# Tuning a minibinder against a general stress protein

The target is a general stress protein from Bacteroidota, possibly a single domain of it.

Target sequence: MNWNKLTSEEQLDGIRHESAQHPVLIFKHSTTCSISAMALSRMERNWNEQAGIKPYYLDLQANRSVSNKIANEFGVEHESPQVLLIRNGECVYDASHMAISFDGLRQAV

Starting binder, 77 residues: RNPAERPFDRYRKYFTPNQKKKLDDFIKDFIRIYGGVGDGDDDDDVDNVVLTRSQFRLLLRAFPLFLEFLRDNDDDQ

Modelled complex:
């Protein structure tokens, strides 16, 4: 699995644009939280490139401003860990904590 | 130490020190997220949390996922 790092607010415009061509995953990860580490590991283990989803990784400890902008821009209350699936510039699916799974993500595509 | 940790004691004797630490972190973080502890400063905040039956059942259901995580990450070399 090949993560694209999300490290700047400017990248969100690109994510919105490319989400018209393929679904985009934003994975909000907390490097100090074991629940987040479990969710990340499960996502990576079950990842299937055939789903056509482009994955972005957001380190919450390093990029709080980006996380805040995501919550405001897509209208999804922040949680940690959290996944958002973006299509056509909108968040069409989100899940948090132990509800995070690749299968849930795939079914929402 | 939170009483919710006790049912897992039978597994601890088969864990390495690193795996024991990961178990402790898993339970503590679970309690913070699902047990209604706000911005906890340390282990003392979670030690006094009493999980509801529903929350404890959720912890038990999450334990197989934790074991999967240990397998994927602790034997990694």
């Amino acid at each position: 699995m090949n993560w694209n790092k999300l490290t700047s607010e400017e990248q969100l415009d690109g994510i919105r644009h490319e989400s018209a061509q393929h679904p985009v995953l934003i994975f909000k990860h907390s490097t100090t939280c074991s629940i987040s580490a479990m969710a990340l590991s499960r996502m990576e283990r079950n990842w299937n490139e055939q789903a056509g989803i482009k994955p972005y990784y957001l380190d919450l400890q390093a990029n709080r401003s980006v996380s805040n902008k995501i919550a405001n821009e897509f209208g999804v209350e922040h949680e940690s860990p959290q996944v958002l699936l973006i299509r056509n510039g909108e968040c069409v699916y989100d899940a948090s904590h132990m509800a995070i799974s690749f299968d849930g993500l795939r079914q929402a595509v | 130490r939170n009483p919710a940790e006790r049912p897992f004691d039978r597994y601890r004797k088969y864990f390495t020190p690193n795996q024991k630490k990961k178990l402790d972190d898993f339970i503590k973080d679970f309690i913070r997220i699902y047990g209604g502890v706000g911005d906890g400063d340390d282990d003392d905040d979670v030690d006094n949390v009493v999980l509801t039956r529903s929350q404890f059942r959720l912890l038990l259901r999450a334990f197989p996922l934790f074991l999967e995580f240990l397998r994927d990450n602790d034997d990694d070399q």

The target's site comprises helical residues Ser34, Ile35, Ala37, Met38, Ser41, Arg42 and Arg45, and loop residues Thr32, Cys33, Ser80, His97 and Met98. All structures and binding changes here are computed, not measured. Each mutant carries swaps in the binder and is compared with the template, the best design so far.

## Mutant 1

Do N48R, L65D and N73H increase predicted binding, decrease it or leave it unchanged?

They increase it, and this mutant becomes the template. On binder helix 4, Leu65 packs against the target's Arg42 and Met98. Asp65 trades Met98 for Met38 and forms salt bridges with Arg42 and Arg45, plausibly driving the gain, though no swap is tested alone. The binder's His73 gives up Asn73's hydrogen bond to target Ser41, but Asp72 supplies one. Binder position 48 makes no steady contact.

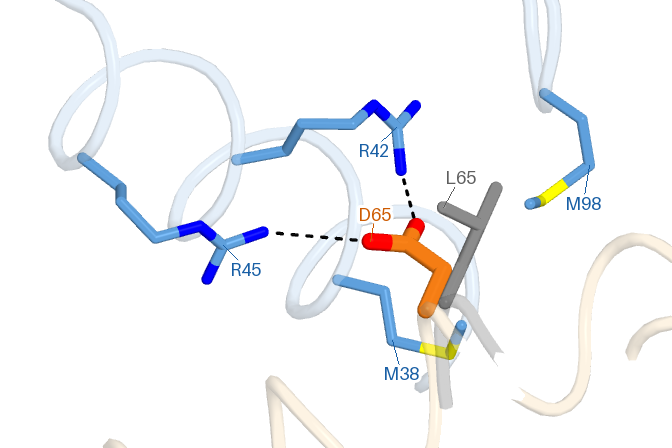
L65D, with the old side chain gray, the new one orange, and target Met38, Arg42, Arg45 and Met98 blue. Throughout, dashed lines are the polar contacts of just the one model drawn; the discussion ignores those that don't recur across predictions.

## Mutant 2

Would R32S, Y34E and F66Y make a better or a worse binder?

A far worse one, by prediction, with no reliable pose. In the template, Tyr34 on helix 2 lies against the target's His97 and Met98 and hydrogen-bonds to the Met98 backbone; glutamate probably cannot replace that ring. The binder's Phe66 contacts target Met38, where an added hydroxyl may fit poorly, while Arg32 only grazes target Cys33.

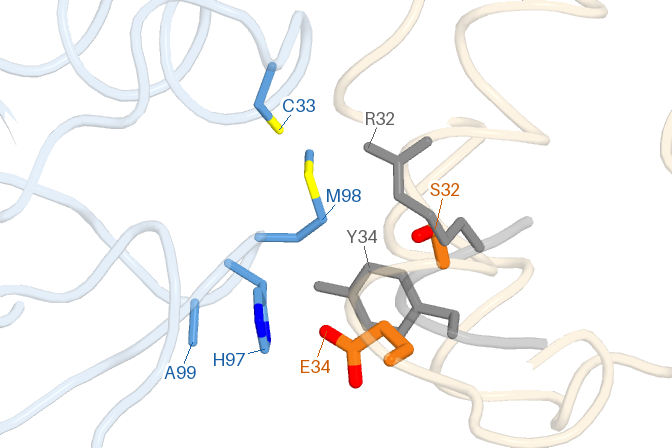
Y34E and R32S near target Cys33, His97 and Met98.

## Mutant 3

True or false: D29E, A62L and F69Q boost predicted affinity.

False; it falls sharply, and the pose is uncertain. The template's Phe69 covers the target's Ala37, Met38 and Ser41, a largely nonpolar patch that glutamine likely suits less well. The other swaps enlarge binder Asp29, which hydrogen-bonds to target Ser34, and binder Ala62, which sits against target Met98.

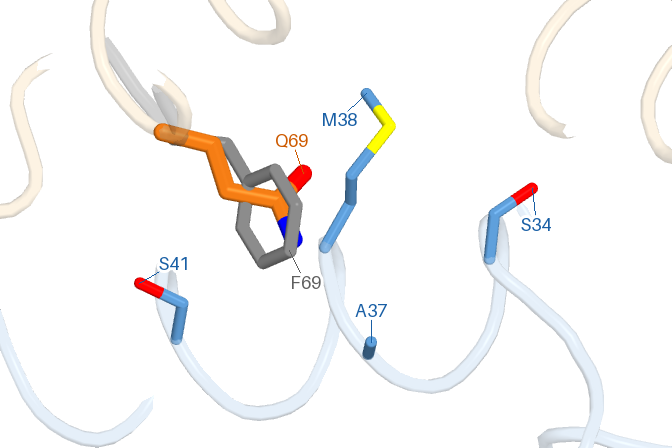
F69Q, overlaid on the template's pose, near target Ala37, Met38 and Ser41.

## Mutant 4

G35A and D41A: keep or toss?

Keep; predicted binding improves, giving a new template. Neither position steadily touches the target, before or after, so direct contacts do not explain this. Alanine may stabilize binder helix 2 better than Gly35 does. Elsewhere, binder Asp65 gains packing with target Met98, while binder Phe26 loses a backbone hydrogen bond to target Ser34.

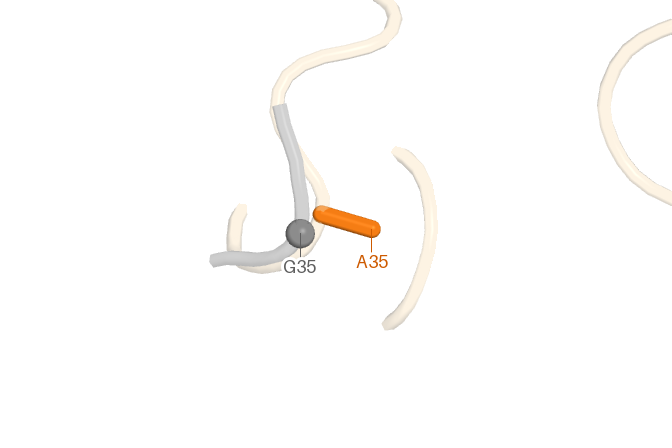
G35A, with no target residue close enough to draw.

## Mutant 5

What do G38P and D74P do to the modelled strength of the complex?

They strengthen it and are carried forward. Both positions lie in binder loops without steady target contact, so proline may help indirectly by stiffening the chain. Binder Glu68 picks up packing and a salt bridge with target Arg45, and Phe26 recovers its backbone bond to target Ser34.

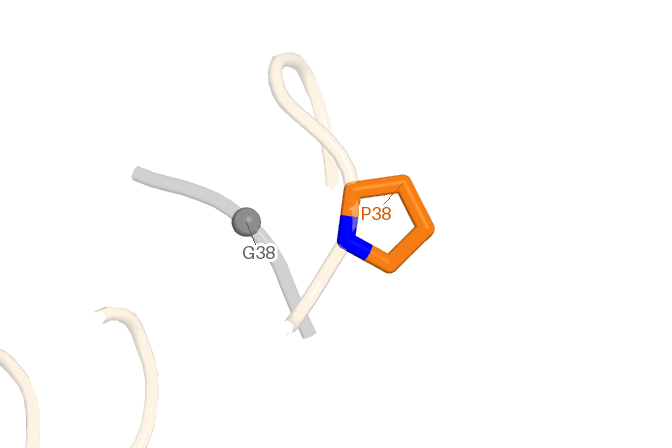
G38P, with no target residue within drawing range.

## Mutant 6

Is predicted binding increased, decreased or unchanged by F26L and D65M?

Greatly decreased, and no dependable pose emerges. The template's Phe26 rests on the target's Ile35 and Met38, which the smaller leucine may cover less fully. Methionine at binder position 65 lacks the charge to pair with target Arg42 and Arg45. Either swap could be responsible.

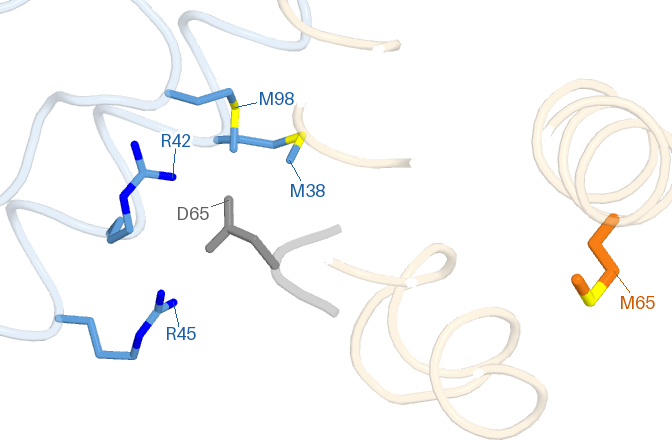
D65M, overlaid on the template's pose, near target Met38, Arg42, Arg45 and Met98.

## Mutant 7

Do D25T and I33G turn the template into a better or a worse binder?

A much worse one is predicted, with its placement in doubt. Binder Ile33 nestles against the target's Ile35 and His97; glycine removes that side chain and may loosen helix 2. Binder Asp25 has a backbone hydrogen bond with target Ser34, whose fate with threonine is unclear.

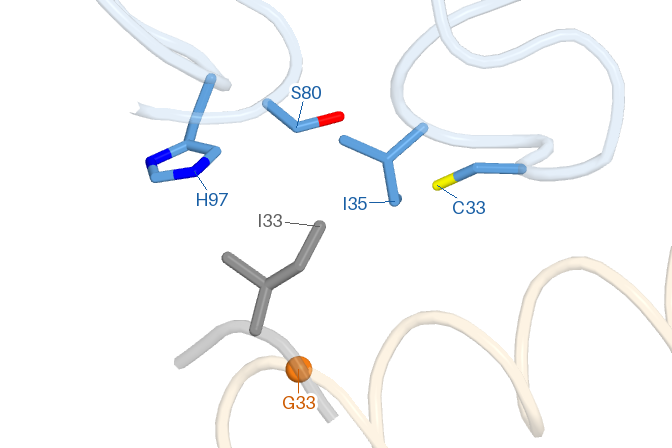
I33G near target Cys33, Ile35, Ser80 and His97.

## Mutant 8

True or false: A62Q, F66G and E68R raise computed affinity.

False; it drops steeply, without a trustworthy pose. All three swaps lie on helix 4. Glycine removes the ring that meets target Met38, and glutamine adds bulk beside target Met98. Arginine replaces Glu68's attraction to target Arg45 with likely repulsion.

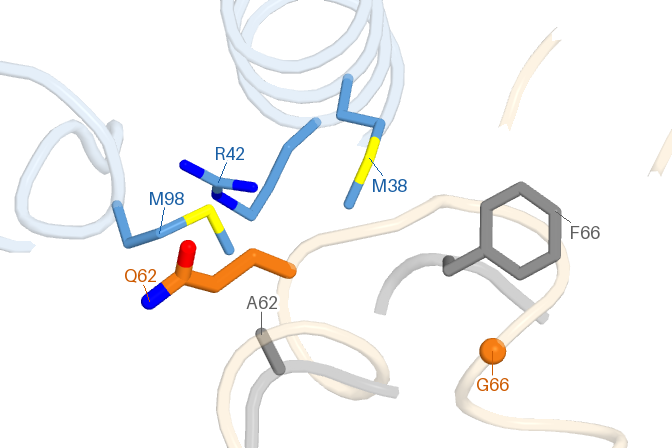
A62Q and F66G, overlaid on the template's pose, near target Met38, Arg42 and Met98.

## Mutant 9

F26R, I33V and F66I: keep or toss?

Toss; predicted binding worsens greatly, and the binder cannot be placed reliably. The original residues together cover the target's Ile35, Met38 and His97. Arginine brings charge to this mostly nonpolar surface, while valine and isoleucine are smaller than what they replace, so packing probably suffers.

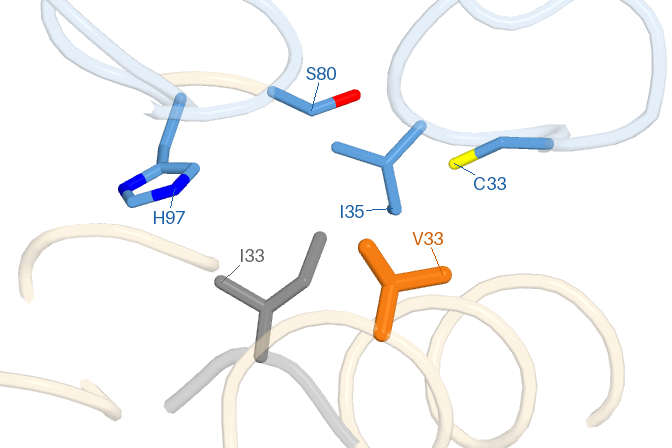
I33V near target Cys33, Ile35, Ser80 and His97.

## Mutant 10

How do I33M, D65L and H73N affect the complex?

They are predicted to weaken it greatly. Binder Met33 retains Ile33's contacts with target Ile35 and His97, and Asn73 takes the target Ser41 hydrogen bond back from Asp72. Leu65 loses the salt bridges to target Arg42 and Arg45 and the packing on Met38. That loss is a likely cause, even though binder Glu68 now pairs with Arg42.

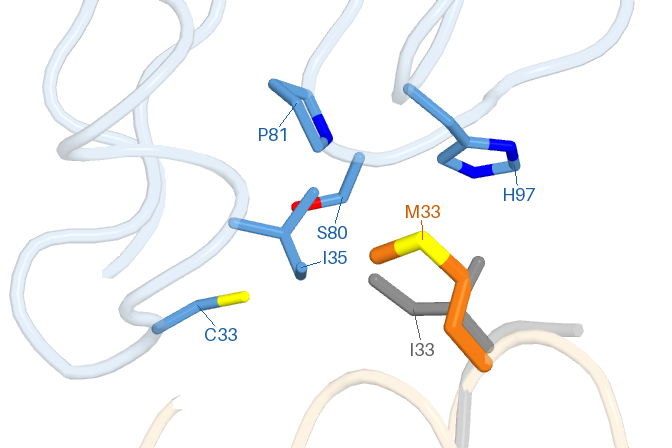
I33M near target Cys33, Ile35, Ser80, Pro81 and His97.

## Mutant 11

Do D29E, A62Q and D65N increase, decrease or preserve predicted binding?

They decrease it sharply. Binder Glu29 reaches the backbone of target Ser34 and Ile35 but loses Asp29's bond to the Ser34 side chain. Gln62 still touches target Met98. Asn65 resembles aspartate in shape yet keeps only packing on target Arg42, suggesting that charge matters here.

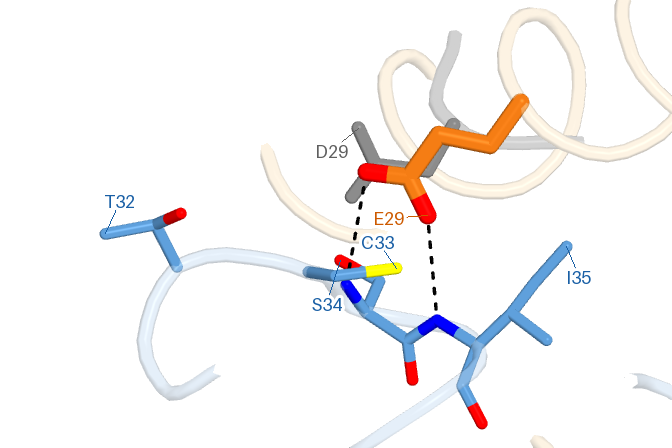
D29E near target Thr32, Cys33, Ser34 and Ile35.

## Mutant 12

Is the binder better or worse with D65L, F66L and E68D?

Far worse, as modelled. Its Leu66 still meets target Met38, but Leu65 forms no salt bridges, and the shorter Asp68 scarcely reaches target Arg45. Weaker pairing with the target's arginines probably contributes.

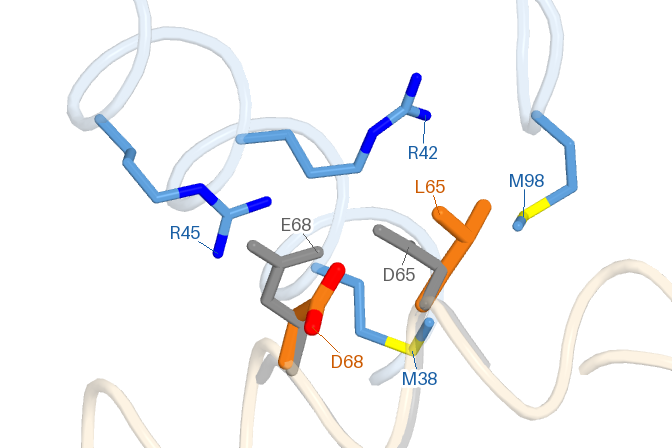
D65L and E68D near target Met38, Arg42, Arg45 and Met98.

## Mutant 13

True or false: L23F, F56M and R61E improve expected affinity.

True, and this becomes the template. None of these helical positions steadily contacts the target, before or after. Binder Asp29 gains packing on target Ser34, but Asp25 and Phe26 lose their backbone bonds to it, and Glu68 loses its salt bridge to target Arg45. The contacts leave the gain unexplained; better internal packing or charge balance is possible.

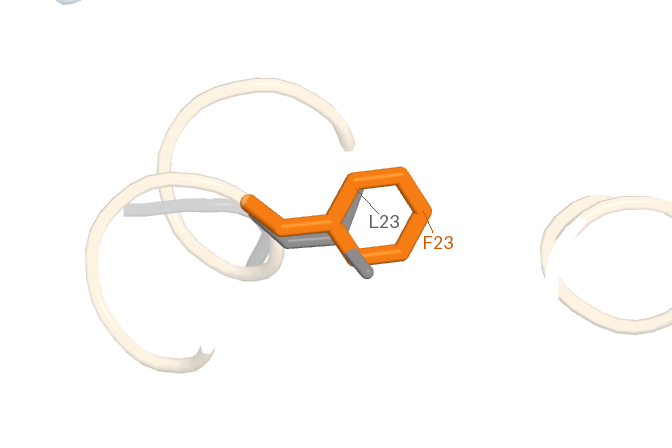
L23F, with no target residue near enough to show.

## Mutant 14

F30L and D65N: keep or toss?

Toss; predicted binding is far weaker. Binder position 30 only brushes target Ile35 with either side chain. Asn65 again loses the salt bridges to target Arg42 and Arg45, along with packing on Met38 and Met98. This is the likelier cause, although Leu30 could disturb the binder's own packing.

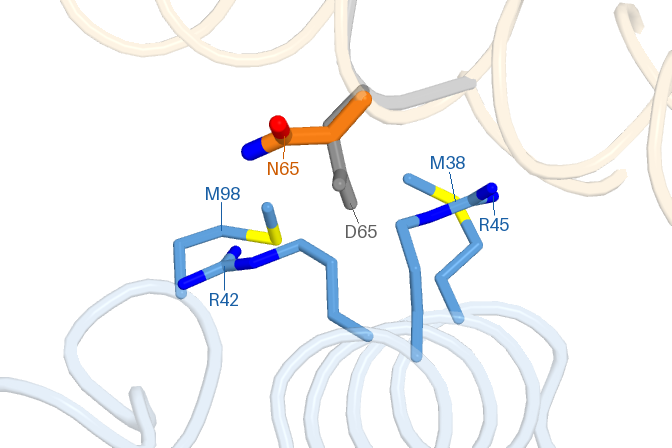
D65N near target Met38, Arg42, Arg45 and Met98.

## Mutant 15

What do D25E, D29Y and A62V do to the complex's predicted strength?

They weaken it severely, leaving the pose unresolved. The template's Asp29 hydrogen-bonds to both the backbone and side chain of target Ser34, an arrangement tyrosine is unlikely to reproduce. Valine may crowd target Met98, while binder Asp25 has little contact to lose.

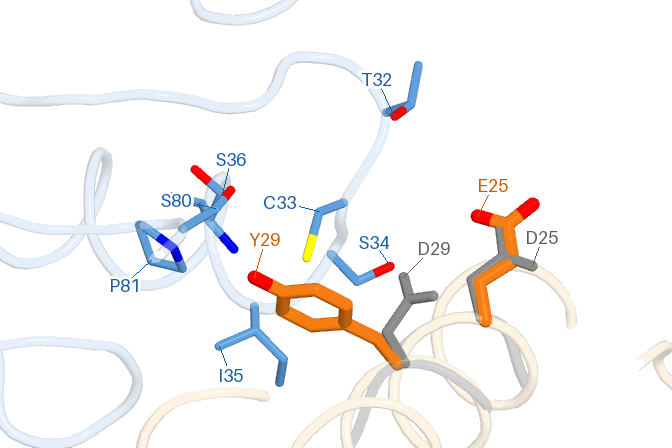
D29Y and D25E, overlaid on the template's pose, near target Thr32, Cys33, Ser34 and Ile35.

## Mutant 16

With D29W, F30L and F66P, is computed binding increased, decreased or unchanged?

Heavily decreased, with no credible pose. Tryptophan cannot mimic the small carboxylate beside target Ser34. Proline removes the ring on target Met38 and may kink binder helix 4. Binder Phe30 barely meets target Ile35, so its swap is harder to judge.

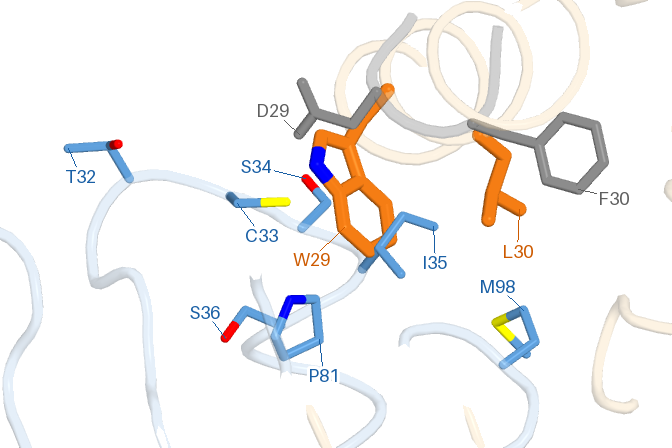
D29W and F30L, overlaid on the template's pose, near target Cys33, Ser34, Ile35 and Met98.

## The final design

Mutant 13 is the overall best, with a confidently modelled interface and far better predicted binding than the start. It combines N48R, L65D, N73H, G35A, D41A, G38P, D74P, L23F, F56M and R61E.

Final sequence: RNPAERPFDRYRKYFTPNQKKKFDDFIKDFIRIYAGVPDGADDDDVDRVVLTRSQMRLLLEAFPDFLEFLRDHPDDQ

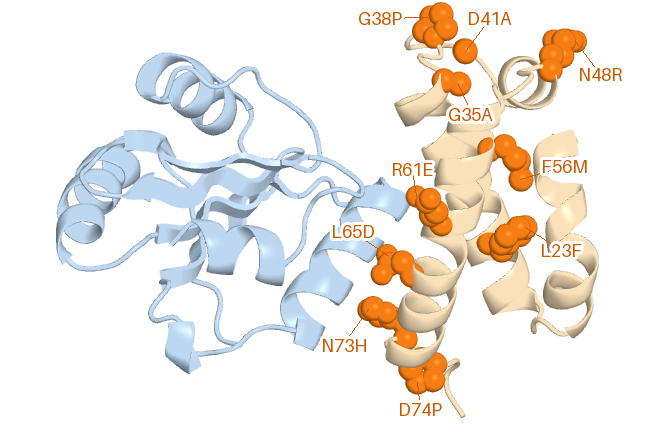
The final complex, with the target pale blue, the binder pale orange and side chains that differ from the start as orange spheres.

## What this target wants

The predictions favor acidic binder residues facing the target's Arg42 and Arg45: Asp65 above all, supported by Asp72 and nearby Glu68. They also favor a short acid, Asp29, at target Ser34.

Nonpolar packing carries the rest. Binder Phe26, Phe66 and Phe69 surround target Met38, Ile33 meets target Ile35 and His97, and Tyr34 and the small Ala62 lie against target Met98.

Neutralizing binder position 65, enlarging 29 or 62, and replacing Ile33 or those aromatic rings are all best avoided, though the evidence comes from combined swaps. Further predicted gains come from positions without steady target contact, with the interface side chains left in place.